# Designing a nanobody against a Bacillus acyl carrier protein

The target is an acyl carrier protein from Bacillus, or possibly one domain of it: MEDSLSKAVLDIISSFDGVNIGSEQVDFNKQLINYGVDSITFIKIIVKIENEFKIEIDDSVLNQNSLSTIQNIVKYLKNNVHEGRI

The starting binder is a nanobody, numbered sequentially along its chain: QVQLQESGGGLVQAGGSLRLSCAASAAISSFGFVGWYRQAPGKERAAAAAATSGGLAAAADSVKGRFTISRDNAKNTVYLQMNSLKPEDTAVYYCAAVRASGGYTEYWGQGTQVTVSS

Predicted complex (target, then binder):
Amino acid sequence: MEDSLSKAVLDIISSFDGVNIGSEQVDFNKQLINYGVDSITFIKIIVKIENEFKIEIDDSVLNQNSLSTIQNIVKYLKNNVHEGRI
Amino acid sequence: QVQLQESGGGLVQAGGSLRLSCAASAAISSFGFVGWYRQAPGKERAAAAAATSGGLAAAADSVKGRFTISRDNAKNTVYLQMNSLKPEDTAVYYCAAVRASGGYTEYWGQGTQVTVSS
Repeated sequence: MEDSLSKAVLDIISSFDGVNIGSEQVDFNKQLINYGVDSITFIKIIVKIENEFKIEIDDSVLNQNSLSTIQNIVKYLKNNVHEGRI
Repeated sequence: QVQLQESGGGLVQAGGSLRLSCAASAAISSFGFVGWYRQAPGKERAAAAAATSGGLAAAADSVKGRFTISRDNAKNTVYLQMNSLKPEDTAVYYCAAVRASGGYTEYWGQGTQVTVSS
């Protein structure tokens, strides 16, 4: 069951050049680097997420490498965005 | 409306260093993202280094450990320190920035040439 938050995160991530998530079943637990997300693309993803969801992700969270998978990002947003519908 | 201007490029021998500067016409504290991109002849533009307003910084794997991005909010300037330069680093280097609010609008400089001789 795909929710609107997961779809929004996927759309953001796949919008960047060099990212290859593919059209088949997406593994939300696969490391983003294995989809072509290098460290700079990761920063761009974070900035776009902060802009789209109107949040500021604390750099202690970013420095812990705790947002290294699609699932980790979706979970973080569920816990840190109050509306739940984006 | 935001103007970005790069400087500090030039010719350097392999193993040398350069520091690129990017002066902004708006307060760089208003940017959620600042970055340096490069375009080698016949290649697509690729990111070299980037930083968030919160202090997270990263460099491309090909330059990790050699290039360091920094910013000086008081001078409205973004820097790229480039050490241990290689001929493969020869490219036009562009400064880029995204405002922290008001949508995802990217601003770009005109570029500065870096040439590394062997």

The structures here are computed rather than measured, and every effect on binding is a judgment drawn from how a predictive model rates the interface.

## CDR3 near the target's N51

The first mutant changes R to H at position 99 of the binder, and predicted binding is essentially unchanged. R99, in CDR3, only grazes the target's N51, and histidine does the same. The long, positively charged side chain therefore seems to contribute little in this setting. The starting design remains the running best.

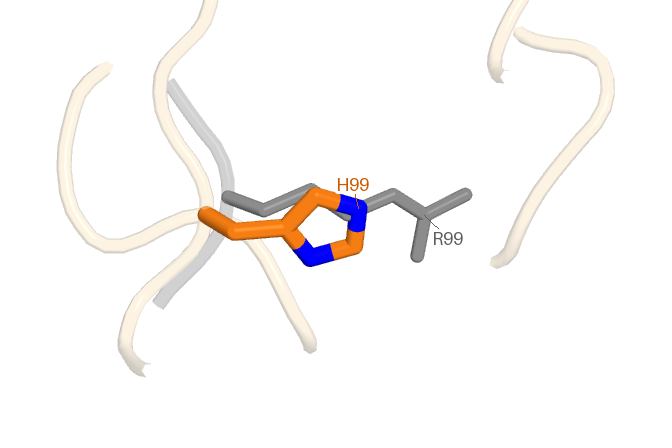
The change from R to H at position 99, with no target residue near enough to draw; close-ups show the old side chain in gray, the new one in orange and target residues in blue. Each close-up shows one of several predicted models, with close polar atoms joined by dashes; the text goes by what most predictions agree on, which may be fewer bonds.

## CDR1 and CDR2 along the target's S39 to N51 stretch

Changing F to D at position 33 is predicted to diminish binding. This CDR1 phenylalanine lies against the target's I43, K44 and V47, where its ring can cover nonpolar side chains. With aspartate, the model cannot place the binder reliably, so there are no new contacts to read. A small, charged group is probably a poor substitute for the ring, even with the target's positive K44 nearby.

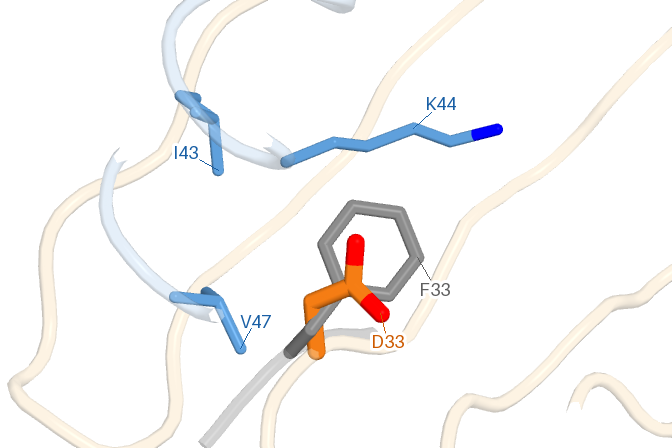
The change from F to D at position 33, beside the target's I43, K44 and V47.

A mutant with F to T at position 33 also ranks worse. Threonine is uncharged and has a methyl group, but it offers much less surface to the target's I43 and V47, and the pose is again uncertain. This suggests that aspartate's charge was not the whole problem, and that losing the large nonpolar side chain matters.

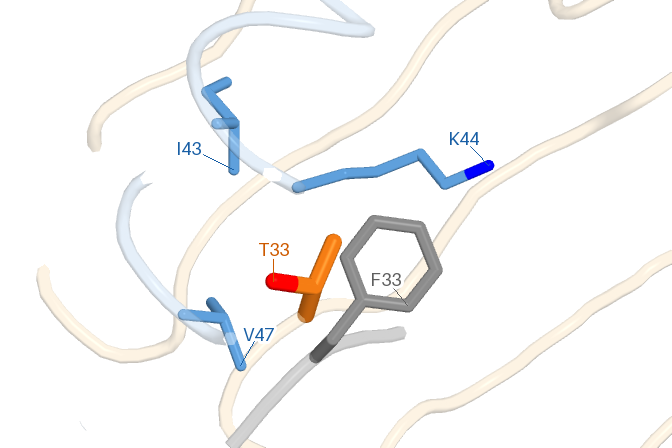
The change from F to T at position 33, with target residues I43, K44 and V47.

In CDR2, T to P at position 52 brings a predicted loss. The threonine makes only glancing contact with the target's I43 and V47, and the proline mutant has no dependable pose. Since there is little contact to lose, the cause may lie in the loop itself: proline restricts backbone geometry and lacks an amide hydrogen to donate.

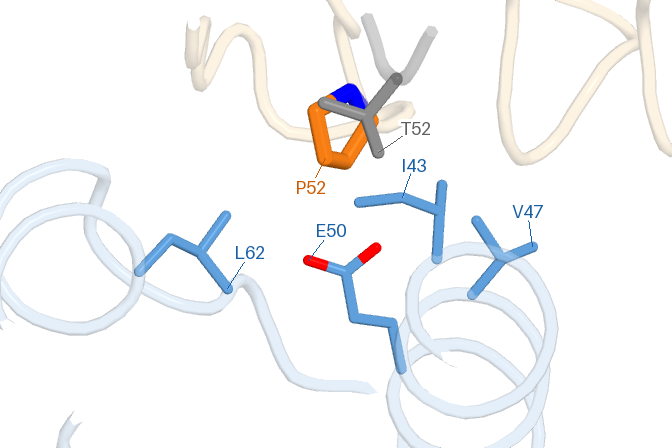
The change from T to P at position 52, near the target's I43, V47, E50 and L62.

With A to V at position 59, the binder ranks about level with the running best. Its A59 hydrogen-bonds to the target's S39 through the backbone, which valine could in principle do too. The mutant's placement is too uncertain to tell whether that bond survives, and alanine stays.

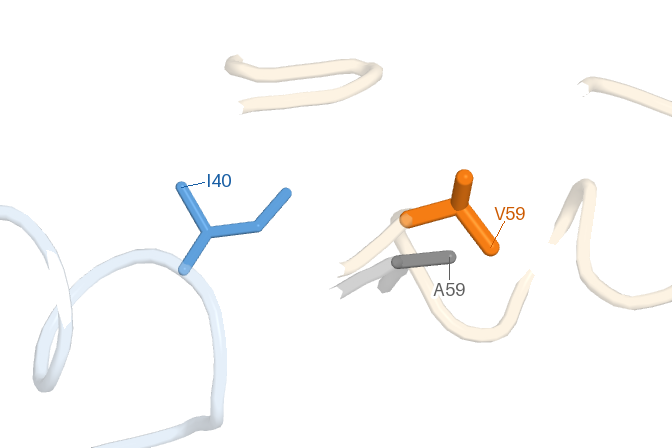
The change from A to V at binder position 59, with the target's I40.

Next door, A to H at position 58 makes no clear difference to predicted binding. The alanine rests against the target's S39 and I43. Histidine is larger and more polar, but the model settles on no trustworthy arrangement for this mutant, so contacts cannot explain the tie. The change is not kept.

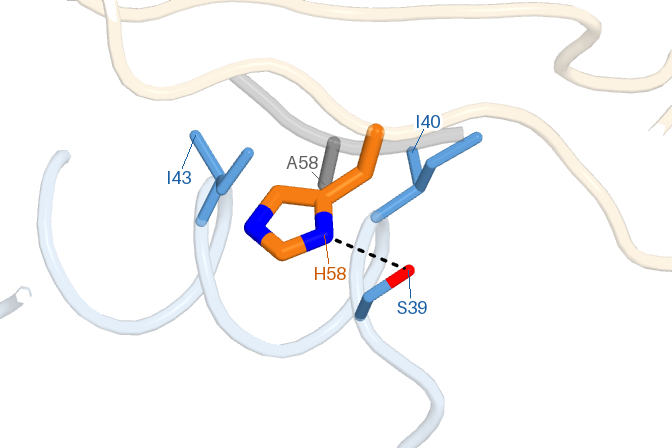
The change from A to H at position 58, among the target's S39, I40 and I43.

Back in CDR1, F to P at position 33 ranks worse. Phenylalanine's contacts with the target's I43, K44 and V47 give way to an uncertain pose. Proline is nonpolar, but it is compact and constrains the backbone. All three replacements tried here are smaller than phenylalanine and all fare worse, which points to a need for a broad nonpolar surface.

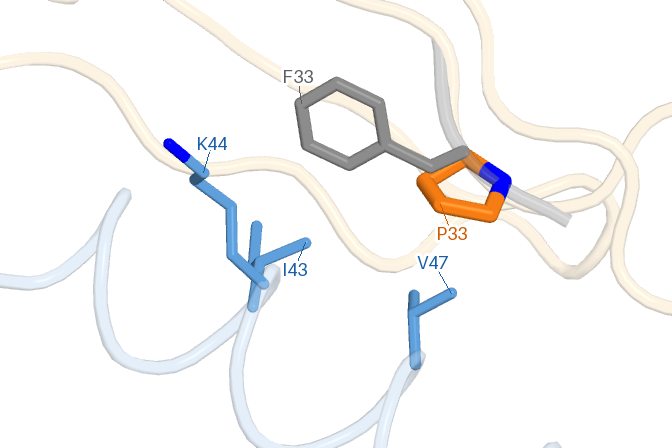
The change from F to P at position 33, laid onto the earlier design's pose beside the target's I43, K44 and V47.

Changing G to L at position 32 leaves predicted binding about where it was. Glycine hardly reaches the target's V47, whereas leucine sits against both V47 and N51. The binder's A58 also picks up contact with the target's I40. Why these additions bring no advantage is unclear, but they show that more contact need not mean a better rank. The starting design is still the running best.

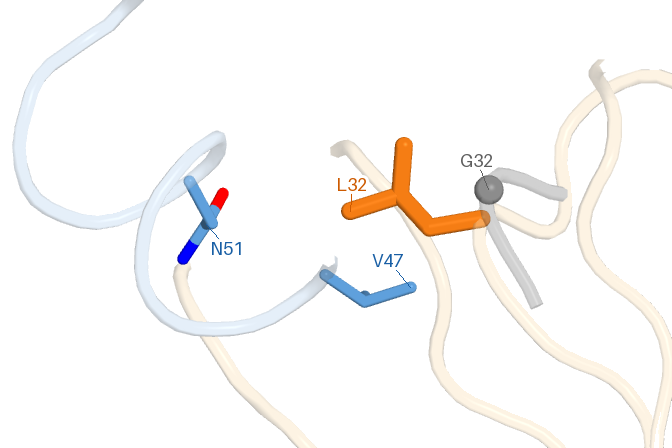
The change from G to L at position 32, with the target's V47 and N51.

## CDR2 facing the target's E50, D59 and L62

The change from T to K at position 52 is predicted to boost binding greatly. Where threonine only brushed the target's I43 and V47, lysine lies along I46 and L62 and forms a salt bridge with E50. Lysine combines a long hydrocarbon stem with a positive tip. That combination probably suits this site, where nonpolar residues line the way to an acidic one. This mutant becomes the running best.

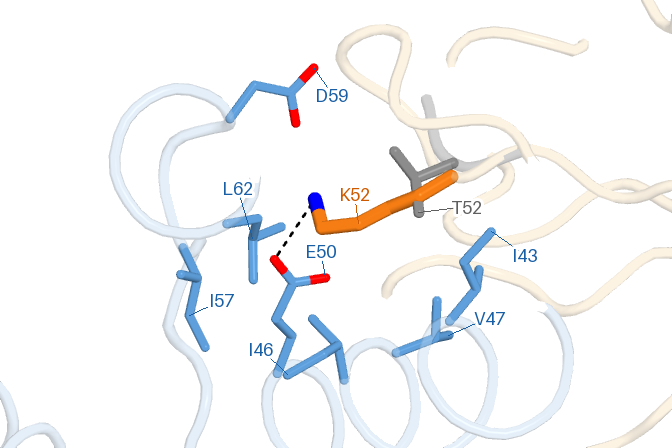
The change from T to K at position 52, with target residues including I46, V47, E50 and L62.

On that background, S to T at position 53 gives a predicted loss. Serine has a faint contact with the target's D59, while threonine keeps no consistent contact with the target. So small a difference hardly explains the result. The extra methyl group might disturb the loop next to the binder's K52, but that is conjecture. Serine is retained.

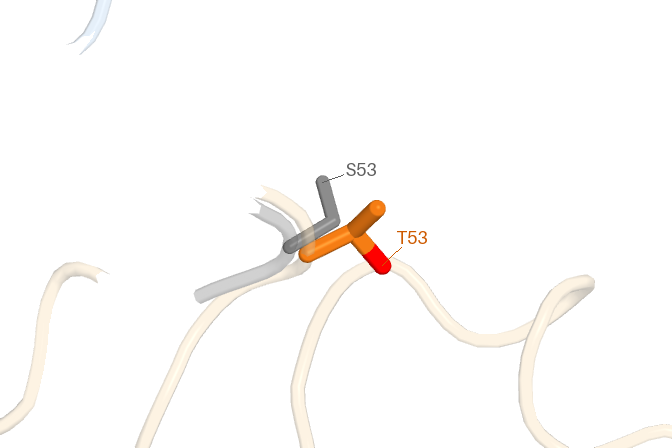
The change from S to T at position 53, with no target residue close enough to be drawn.

The mutant carrying L to E at position 56 ranks worse than the running best. Leucine nestles against the target's I43 and L62, whereas glutamate only skims F42, I43, D59 and L62. A carboxylate is costly to remove from water, and this largely nonpolar patch with an acidic residue at its edge likely offers little in return.

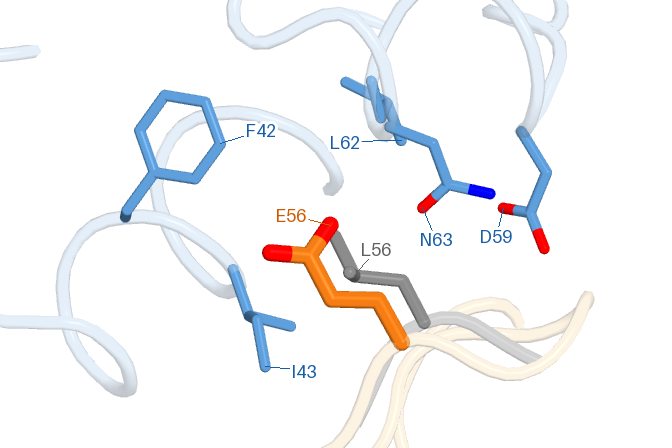
The change from L to E at position 56, facing the target's F42, I43, D59, L62 and N63.

Changing K to G at position 52 produces a large predicted loss. The salt bridge to the target's E50 disappears along with the contacts to I46 and L62, leaving only a marginal approach to I43. This supports the importance of the lysine side chain, which stays. It does not separate charge from reach, because glycine removes both and may also loosen the loop.

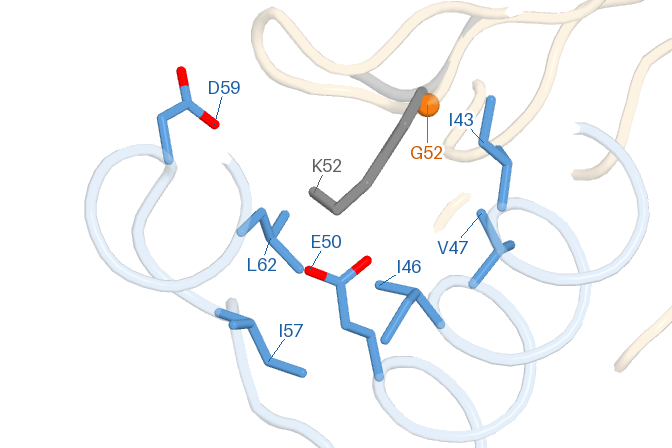
The change from K to G at position 52, with target residues including I43, I46, E50 and L62.

## The CDR3 backbone

A predicted gain comes from S to G at position 101. Serine is only just in contact with the target's N51, but glycine forms a backbone hydrogen bond to it. The binder's G102 also gains a backbone bond to N51, while G103 loses its own. Glycine permits backbone angles that other residues disfavor, so the loop can probably present itself better to the asparagine. The new running best carries both K52 and G101.

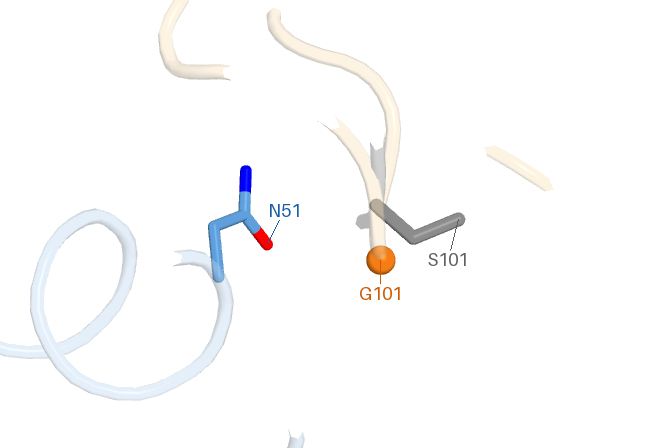
The change from S to G at position 101, beside the target's N51.

## CDR2 over the target's F42 and L62

The change from L to Y at position 56 is predicted to boost binding. Tyrosine keeps leucine's contacts with the target's I43 and L62, extends to F42 and N63, and makes a backbone hydrogen bond with D59. The binder's K52 now also lies snugly against the target's E50. A broad ring with a polar hydroxyl plausibly fits a nonpolar patch that has a polar rim. Y56 joins K52 and G101 in the running best.

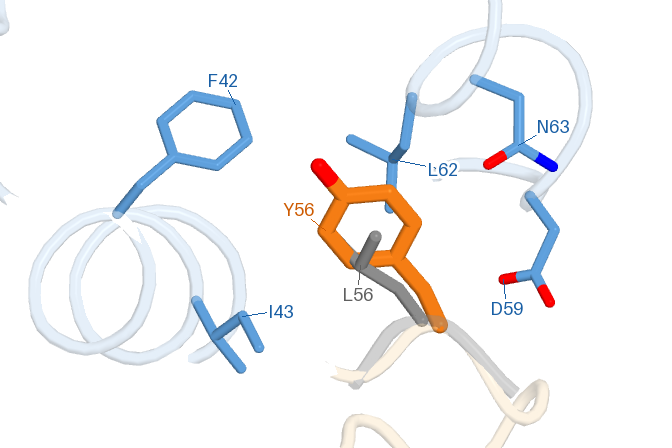
The change from L to Y at position 56, against the target's F42, I43, D59, L62 and N63.

Following this with Y to E at position 56 is predicted to diminish binding. Of tyrosine's contacts, glutamate holds on to just the target's I43, and it brings its negative charge close to that of D59. The binder's K52 also loses its close fit against the target's E50 and a hydrogen bond to the backbone of I57. Glutamate has now ranked below both leucine and tyrosine, probably through poorer nonpolar coverage and, here, charge repulsion. Tyrosine is kept.

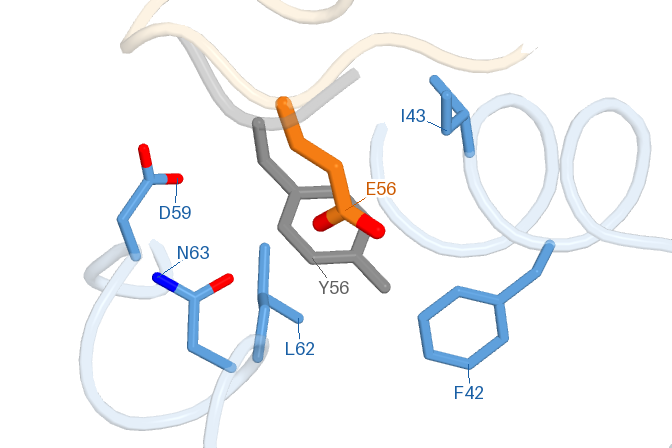
The change from Y to E at position 56, with the target's F42, I43, D59, L62 and N63.

## CDR3 beside the target's N51

With A to V at position 100, the mutant ranks worse. Valine presses against the target's N51, which alanine only grazed, but contacts elsewhere suffer. The binder's R99 loses a backbone hydrogen bond to N51, and its K52 no longer fits closely against the target's V47 and E50. The branched side chain may nudge the binder out of position, costing more than the new contact is worth. Alanine remains.

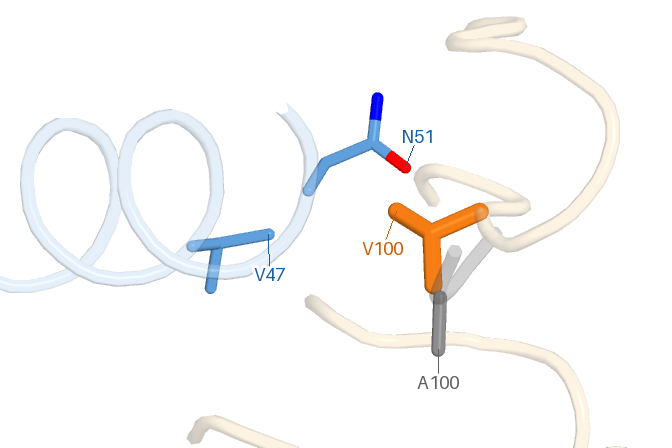
The change from A to V at position 100, near the target's V47 and N51.

## The assembled interface

The best design overall combines T to K at position 52, L to Y at position 56 and S to G at position 101. It ranks far better than the start, and its interface is predicted with confidence.

Its sequence is: QVQLQESGGGLVQAGGSLRLSCAASAAISSFGFVGWYRQAPGKERAAAAAAKSGGYAAAADSVKGRFTISRDNAKNTVYLQMNSLKPEDTAVYYCAAVRAGGGYTEYWGQGTQVTVSS

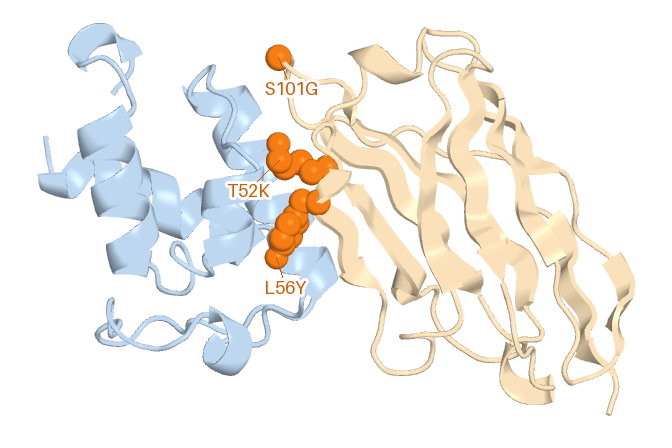
The whole final complex, with the target in pale blue, the binder in pale orange and the side chains that differ from the start as orange spheres.

## What this target wants from a binder

The predictions favor covering the target's nonpolar helical surface while meeting the polar groups around it. At binder position 33, they favor a large nonpolar side chain, here phenylalanine, over the target's I43, K44 and V47. Position 52, the source of the largest predicted gain, suits a long, positive side chain that passes the target's I46, V47 and L62 to pair with E50. At position 56, tyrosine does best of those tried, spanning the target's F42, I43, L62 and N63.

In CDR3, small residues are favored at positions 100 and 101, with the backbone of R99, G101 and G102 hydrogen-bonding to the target's N51, and that of G101 also to K54. Other modelled contacts were never tested by a change. The binder's Y37 and E106 engage the target's K44, its A47 and A50 meet I40, and its Y104 lies against F16, V47 and K48.

The predictions argue against small side chains at binder position 33, proline or glycine at 52, threonine at 53, a negative charge at 56 and added bulk at 100. They favor a new contact when its chemistry matches the target and the rest of the interface stays in place.